Fitting a minibinder to thioredoxin domain-containing protein 17

This site on thioredoxin domain-containing protein 17, from Calyptratae flies, mixes oily side chains with acids and bases. A binder has to cover the greasy parts without stranding a charge or bringing like charges together. All structures and binding effects here are computed, not measured.

The target: MVRLEYTKGFDGFEKSISQLAQNNAKLFVYFTGEKDDKGVSWCPDCNVAGPKVEAAVKEFAGDDATFLTVDVGNRPFWKDMKNPFREDSRLKLMVIPTLIRWKTVIRLEGDQCEKPDLLEMFFNED

The starting binder, 73 residues long: NEGLSEEERLEERMKREHAREFLRGMTAKYVEAVKAGNKRKARFYEKILEESKNPFIKKYWKLFLAEARRAAQ

Structure prediction before any mutation:
């Protein structure tokens, strides 16, 4: 079973990555917008993609993989073009949701994150 | 564009720079897959580019892949 991890904010992301990226482990990182107390994100695309991404990772990701969900925060924070998720040279996020195969160029952005064929191919590598 | 705020101009510039960099990287992955005979990976990378909503990628992805295929021969 894939290892599921969660963190919030850029500081949480940095701490998680420093721990999880060790030993060349397969790491998938999913960036999504903050959810309210009813589990609903301010990001409509994230609400559509989330359940599909969660199902796909459990079905197709291998036991040797880790899936890290990163909550990027609220809408005002995300819309600030100078937020660290947009500025970080490893990330340069342009849209959420975004899925990244960590330490590769391979990513799915926006509504690509809800497409079943792309999700299967994204998680079922090699 | 004189109609865009400073923040909107920054966003558009960042999107274009990221798109160009991403397209170059994905093209390299595509060529790697083609040379390895891995048709599934090559199709996956192509499909990511084909289904992008980024204006720069929509406009140029086919040209980048065609050039890359020629270079791989």
């Amino acid at each position: 079973m894939v290892r599921l991890e969660y963190t919030k904010g850029f500081d949480g992301f940095e701490k998680s990555i420093s721990q999880l990226a060790q030993n060349n482990a397969k790491l998938f990182v999913y960036f999504t917008g903050e959810k309210d107390d009813k589990g609903v994100s301010w990001c409509p695309d994230c609400n559509v993609a989330g359940p599909k991404v969660e199902a796909a990772v459990k079905e197709f990701a291998g036991d040797d993989a880790t899936f890290l969900t990163v909550d990027v925060g609220n809408r005002p924070f995300w819309k600030d073009m100078k937020n660290p998720f947009r500025e970080d040279s490893r990330l340069k996020l342009m849209v959420i949701p975004t899925l990244i195969r960590w330490k590769t160029v391979i990513r799915l952005e926006g509504d690509q994150c809800e497409k079943p064929d792309l999700l299967e191919m994204f998680f079922n590598e090699d | 564009n004189e109609g865009l705020s400073e923040e909107e101009r920054l966003e558009e510039r960042m999107k274009r720079e990221h798109a160009r960099e991403f397209l170059r990287g994905m093209t390299a992955k595509y060529v790697e897959a083609v040379k390895a005979g891995n048709k599934r990976k090559a199709r996956f990378y192509e499909k990511i580019l084909e289904e992008s909503k980024n204006p720069f990628i929509k406009k140029y992805w086919k040209l980048f892949l065609a050039e890359a295929r020629r270079a791989a021969q």

Each mutant is built on the running best and compared with it. Replaced residues always belong to the binder, whose first two helices face the target.

Problem: Lys47, in the second helix, pairs with target Asp117 and touches Leu118. How should glutamate in place of Lys47 rank?

Solution: Below the running best in predicted binding. Glutamate still reaches Leu118, but probably trades attraction to Asp117 for repulsion.

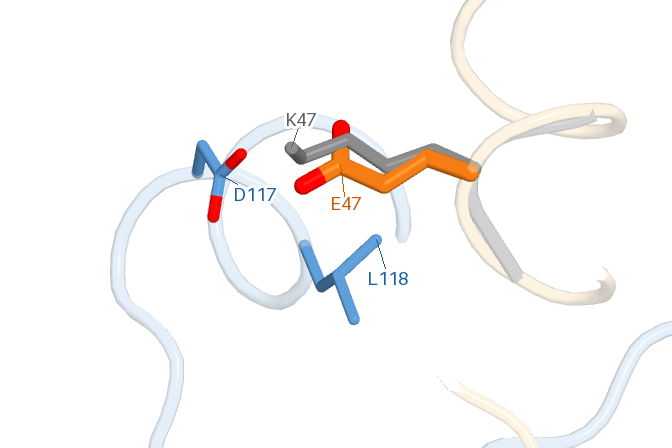
Glutamate in place of Lys47 near Asp117 and Leu118, with the old side chain gray, the new orange and target residues blue. Throughout, dashed lines are the polar contacts of just the one model drawn; the text goes by what most predictions agree on, which may be fewer bonds.

Problem: Gly25 and Arg40 graze the target, Phe44 nestles among its Ile106, Leu118, Met121 and Phe122, and Glu51 pairs with its Lys115. Valine in place of both Gly25 and Arg40, tyrosine in place of Phe44, lysine in place of Glu51: good idea or bad?

Solution: Bad; predicted binding plummets, leaving no reliable pose. Burying tyrosine's hydroxyl could be costly, but no replacement is isolated.

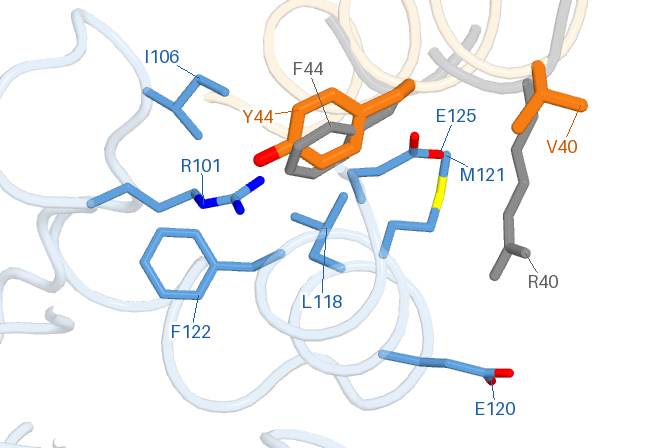
Tyrosine in place of Phe44 and valine in place of Arg40, near target Ile106, Glu120 and Met121.

Problem: Glu51 pairs with target Lys115 but also lies near Asp117. How does threonine in place of Glu51 affect recognition?

Solution: Predicted recognition improves, making this the running best. Threonine hydrogen-bonds to target Gln112. That bond, plus relief from the neighbouring acid, plausibly outweighs the lost salt bridge.

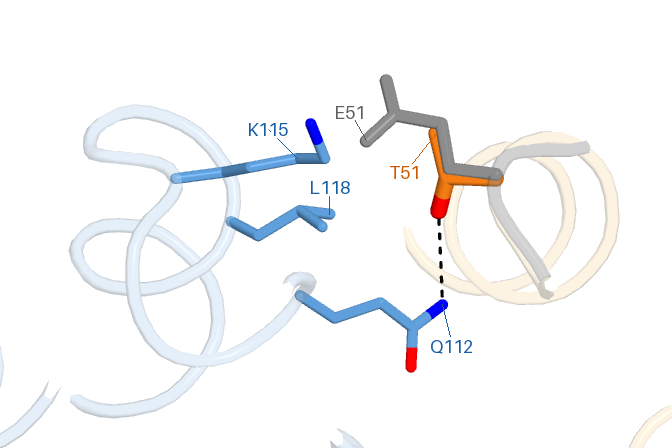
Threonine in place of Glu51, near target Gln112 and Lys115.

Problem: Tyr45 rests against target Ile106. What affinity change is expected with asparagine in place of Tyr45?

Solution: A predicted decrease. Small, polar asparagine hardly reaches Ile106, probably leaving it poorly covered.

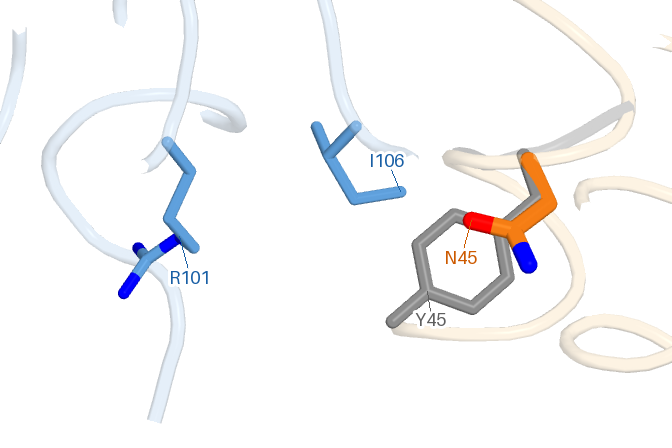
Asparagine in place of Tyr45, near target Arg101 and Ile106.

Problem: Glu7 touches target Met81, Phe22 lies against Val105 and Arg107, Lys39 has no lasting partner, and Thr51 bonds to Gln112. Is binding gained or reduced with aspartate in place of Glu7, tyrosine in place of Phe22, and glutamate in place of both Lys39 and Thr51?

Solution: Greatly reduced, in the prediction. Tyr22 adds a hydrogen bond to target Arg107's backbone, but Asp7 loses Met81. Glu51 returns beside Asp117, undoing the earlier gain, which likely explains part of the drop.

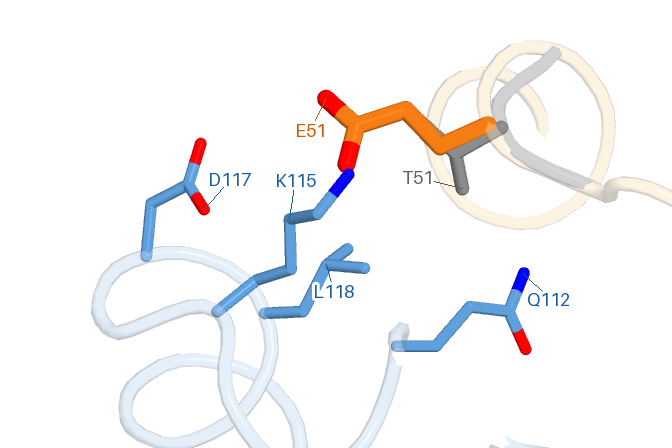
Glutamate in place of Thr51, near target Gln112, Lys115 and Asp117.

Problem: Glu21, in the first helix, forms a salt bridge with target Lys92. Where should isoleucine in place of Glu21 rank?

Solution: About level in predicted binding, so the running best stays. Isoleucine finds no steady partner, suggesting the bridge contributes little.

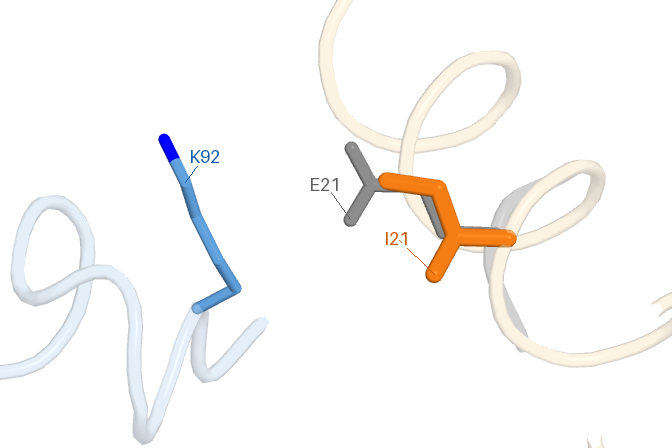
Isoleucine in place of Glu21, near target Lys92.

Problem: Glu11 leans on target Met81. Is glutamine in place of Glu11 a good idea?

Solution: Neither good nor bad; predicted binding holds steady, and Glu11 stays. Glutamine only brushes Met81, so neither the charge nor close contact seems essential.

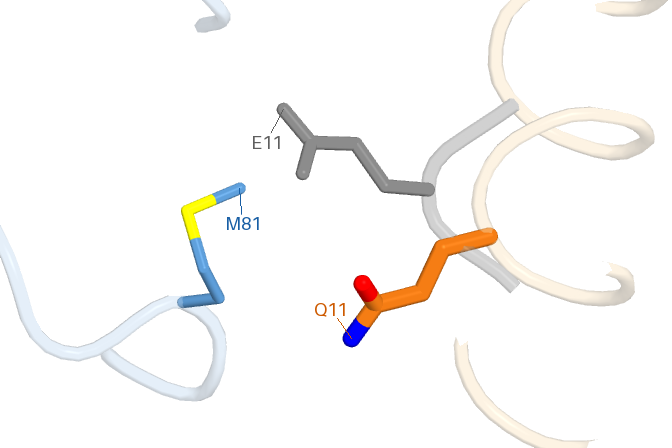
Glutamine in place of Glu11 near target Met81, with the old binder laid onto the new pose.

Problem: His18 bonds to target Glu109 and touches Met94 and Arg107; Glu21 pairs with Lys92, Phe22 covers Val105 and Arg107, and Phe44 occupies the oily patch around Leu118. What happens to recognition with glutamine in place of His18, isoleucine in place of Glu21, leucine in place of Phe22 and arginine in place of Phe44?

Solution: Predicted recognition suffers badly, and no credible pose emerges. Ile21 was harmless alone; charged Arg44 amid hydrophobic residues is a likely culprit.

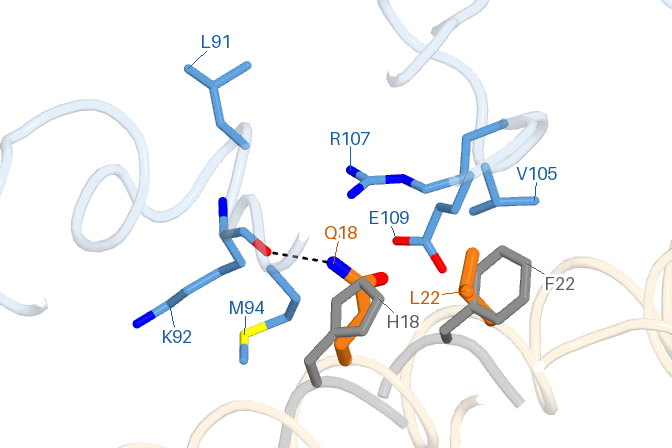
Glutamine in place of His18 and leucine in place of Phe22, near target Met94, Arg107 and Glu109.

Problem: Thr51 hydrogen-bonds to target Gln112. What is the expected affinity change with histidine in place of Thr51?

Solution: A predicted decrease. The ring meets target Lys115 and Leu118 but drops the Gln112 bond, while binder Lys47 loses Leu118. A small polar group seems to fit better.

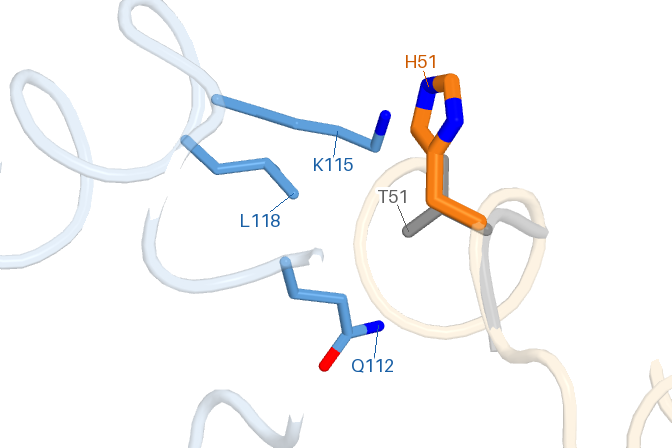
Histidine in place of Thr51, near target Gln112, Lys115 and Leu118.

Problem: Lys15 touches target Met94, Glu21 pairs with Lys92, Phe44 fills the oily patch, and Ile48 meets Leu108. Is binding gained or reduced with proline in place of Lys15, methionine in place of Glu21, serine in place of Phe44 and valine in place of Ile48?

Solution: Predicted binding is sharply reduced. The pose shifts, Ser44 retains only target Met121, and Val48 loses Leu108. Lost packing and a helix-disrupting proline may both contribute.

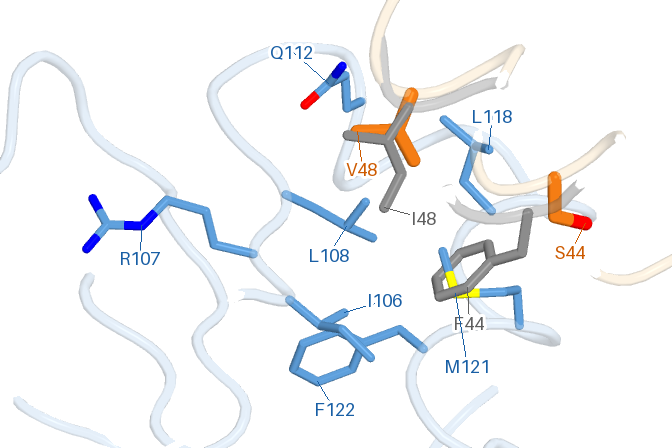
Valine in place of Ile48 and serine in place of Phe44, near target Leu108 and Met121.

Problem: Glu7 and Glu11 touch target Met81, Arg40 skims Met121, and Phe44 sits in the oily patch. How should a mutant rank with histidine in place of both Glu7 and Arg40, asparagine in place of Glu11 and valine in place of Phe44?

Solution: Far below the running best, by prediction. In a shifted pose, His7 and Asn11 bond to target Glu87 and Lys92, but Val44 keeps only Met121. Valine may be too small for the patch.

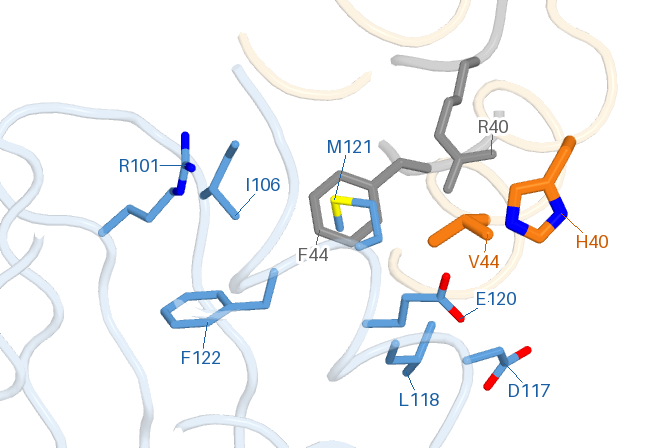
Valine in place of Phe44 and histidine in place of Arg40, near target Ile106, Leu118 and Met121.

Problem: Glu21 and Lys47 pair with target Lys92 and Asp117, Ile48 touches Leu108, and Ser52 grazes Gln112. Histidine in place of both Glu21 and Ser52, arginine in place of Lys47, glutamate in place of Ile48: good idea or bad?

Solution: Bad; modelled binding collapses, with no dependable pose. An acid against target Leu108 is a plausible but unproven cause.

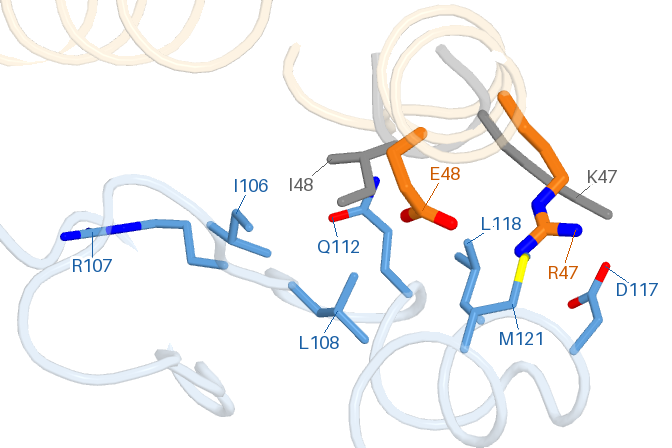
Glutamate in place of Ile48 and arginine in place of Lys47 near target Leu108 and Asp117, laid onto the earlier pose.

Problem: Glu7 touches target Met81, Arg40 brushes Met121, Phe44 covers the oily patch, and Lys53 pairs with Asp111. How does recognition respond to glutamine in place of both Glu7 and Arg40, and arginine in place of both Phe44 and Lys53?

Solution: Predicted recognition suffers heavily, again without a trustworthy pose. Arg44 is once more the suspect, since burying charge is expensive.

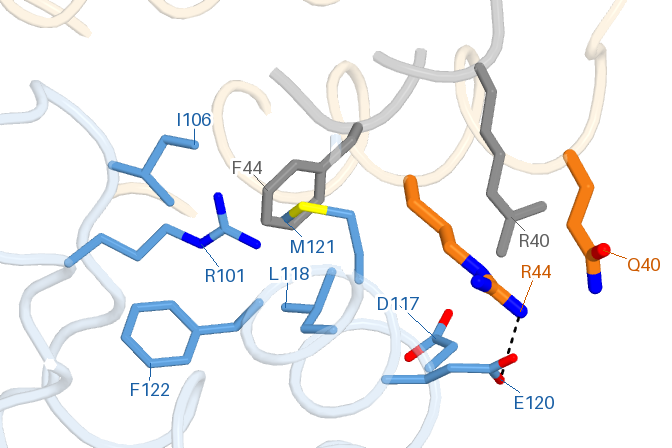
Arginine in place of Phe44 and glutamine in place of Arg40, near target Leu118, Glu120 and Met121.

Problem: Lys15 lies against target Met94. What affinity change is expected with glutamate in place of Lys15?

Solution: None to speak of is predicted, so the running best stands. Glutamate also touches Met94, suggesting the carbon stem matters more than the charge.

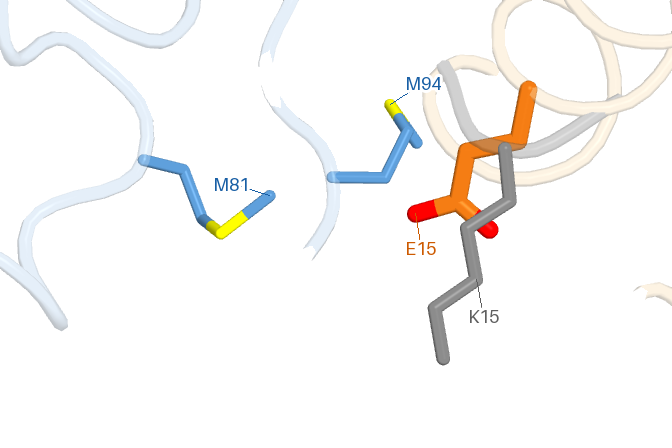
Glutamate in place of Lys15, near target Met81 and Met94.

Problem: Lys15 touches target Met94, Phe22 covers Val105 and Arg107, Met26 meets Val105 and Ile106, and Ile48 touches Leu108. Is binding gained or reduced with leucine in place of both Lys15 and Phe22, phenylalanine in place of Met26 and valine in place of Ile48?

Solution: Gained, in the prediction, and all four carry forward. The new side chains keep their partners, except that Leu22 releases Val105. Binder Phe44 now reaches target Leu108, Arg40 pairs with Glu120, and Tyr45 bonds to Glu125. The helices may seat better, though no single replacement earns the credit.

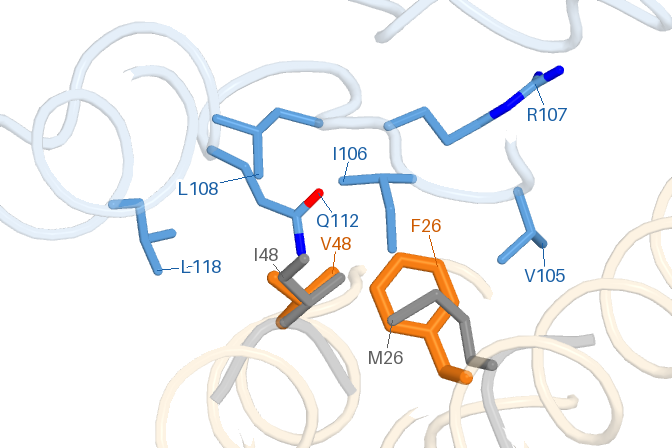
Valine in place of Ile48 and phenylalanine in place of Met26, near target Val105, Ile106 and Leu108.

Problem: Leu15 touches target Met94, His18 bonds to Glu109 beside Arg107, and Gly25 and Ser52 skim Val105 and Gln112. Where should a mutant rank with serine in place of Leu15, arginine in place of His18, isoleucine in place of Gly25 and threonine in place of Ser52?

Solution: Far lower in predicted binding, with no convincing pose. Arg18 might repel target Arg107, or Ile25 might crowd Val105.

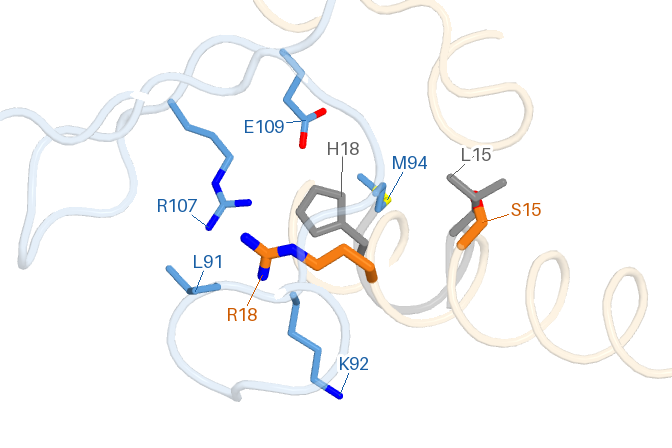
Arginine in place of His18 and serine in place of Leu15, near target Met94, Arg107 and Glu109.

Problem: Glu7 and Glu11 touch target Met81, Phe26 covers Val105 and Ile106, and Lys47 pairs with Asp117. Isoleucine in place of Glu7, leucine in place of Glu11, tryptophan in place of Phe26, methionine in place of Lys47: good idea or bad?

Solution: Bad; predicted binding falls steeply. Contact with target Met81 fades, and Trp26 bonds to Val105's backbone but loses Ile106. Binder Met47 cannot pair with Asp117, and Arg40 loses Glu120. These losses probably add up.

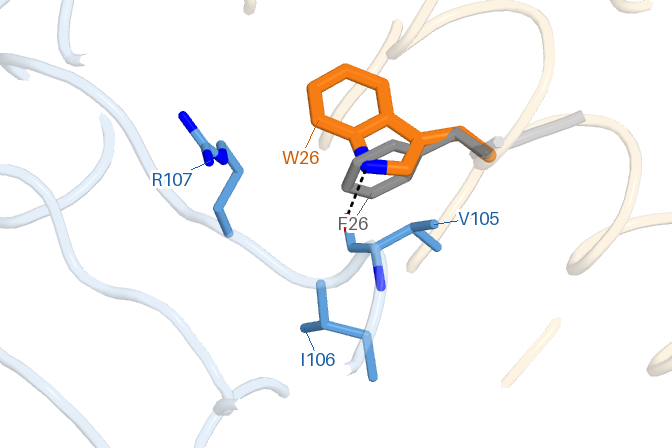
Tryptophan in place of Phe26, near target Val105, Ile106 and Arg107.

The overall best combines Thr51 with Leu15, Leu22, Phe26 and Val48. It is predicted to bind far better than the start, with a confidently modelled interface.

Its sequence: NEGLSEEERLEERMLREHARELLRGFTAKYVEAVKAGNKRKARFYEKVLETSKNPFIKKYWKLFLAEARRAAQ

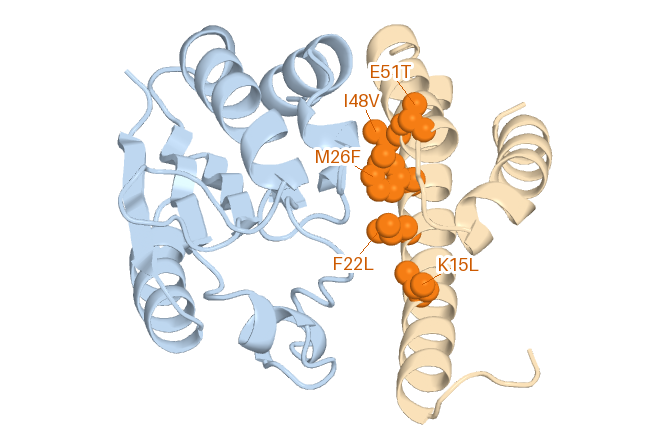
The final complex, with the target pale blue, the binder pale orange and changed side chains as orange spheres.

The predictions favor a hydrophobic centre: binder Phe44 in the target's patch of Ile106, Leu108, Leu118, Met121 and Phe122, supported by Tyr45 and Phe26 on Ile106 and Val48 on Leu108. Around it they favor a positive residue at 47 facing target Asp117, a small hydrogen-bonding residue at 51 facing Gln112, and His18 beside Glu109. Binder positions 11, 15 and 21 look more forgiving.

They disfavor acids near target Asp117, histidine at 51 and a small polar residue at 45. Replacing Phe44 or His18, or enlarging Gly25, also looks risky, though those replacements only ever appear alongside others.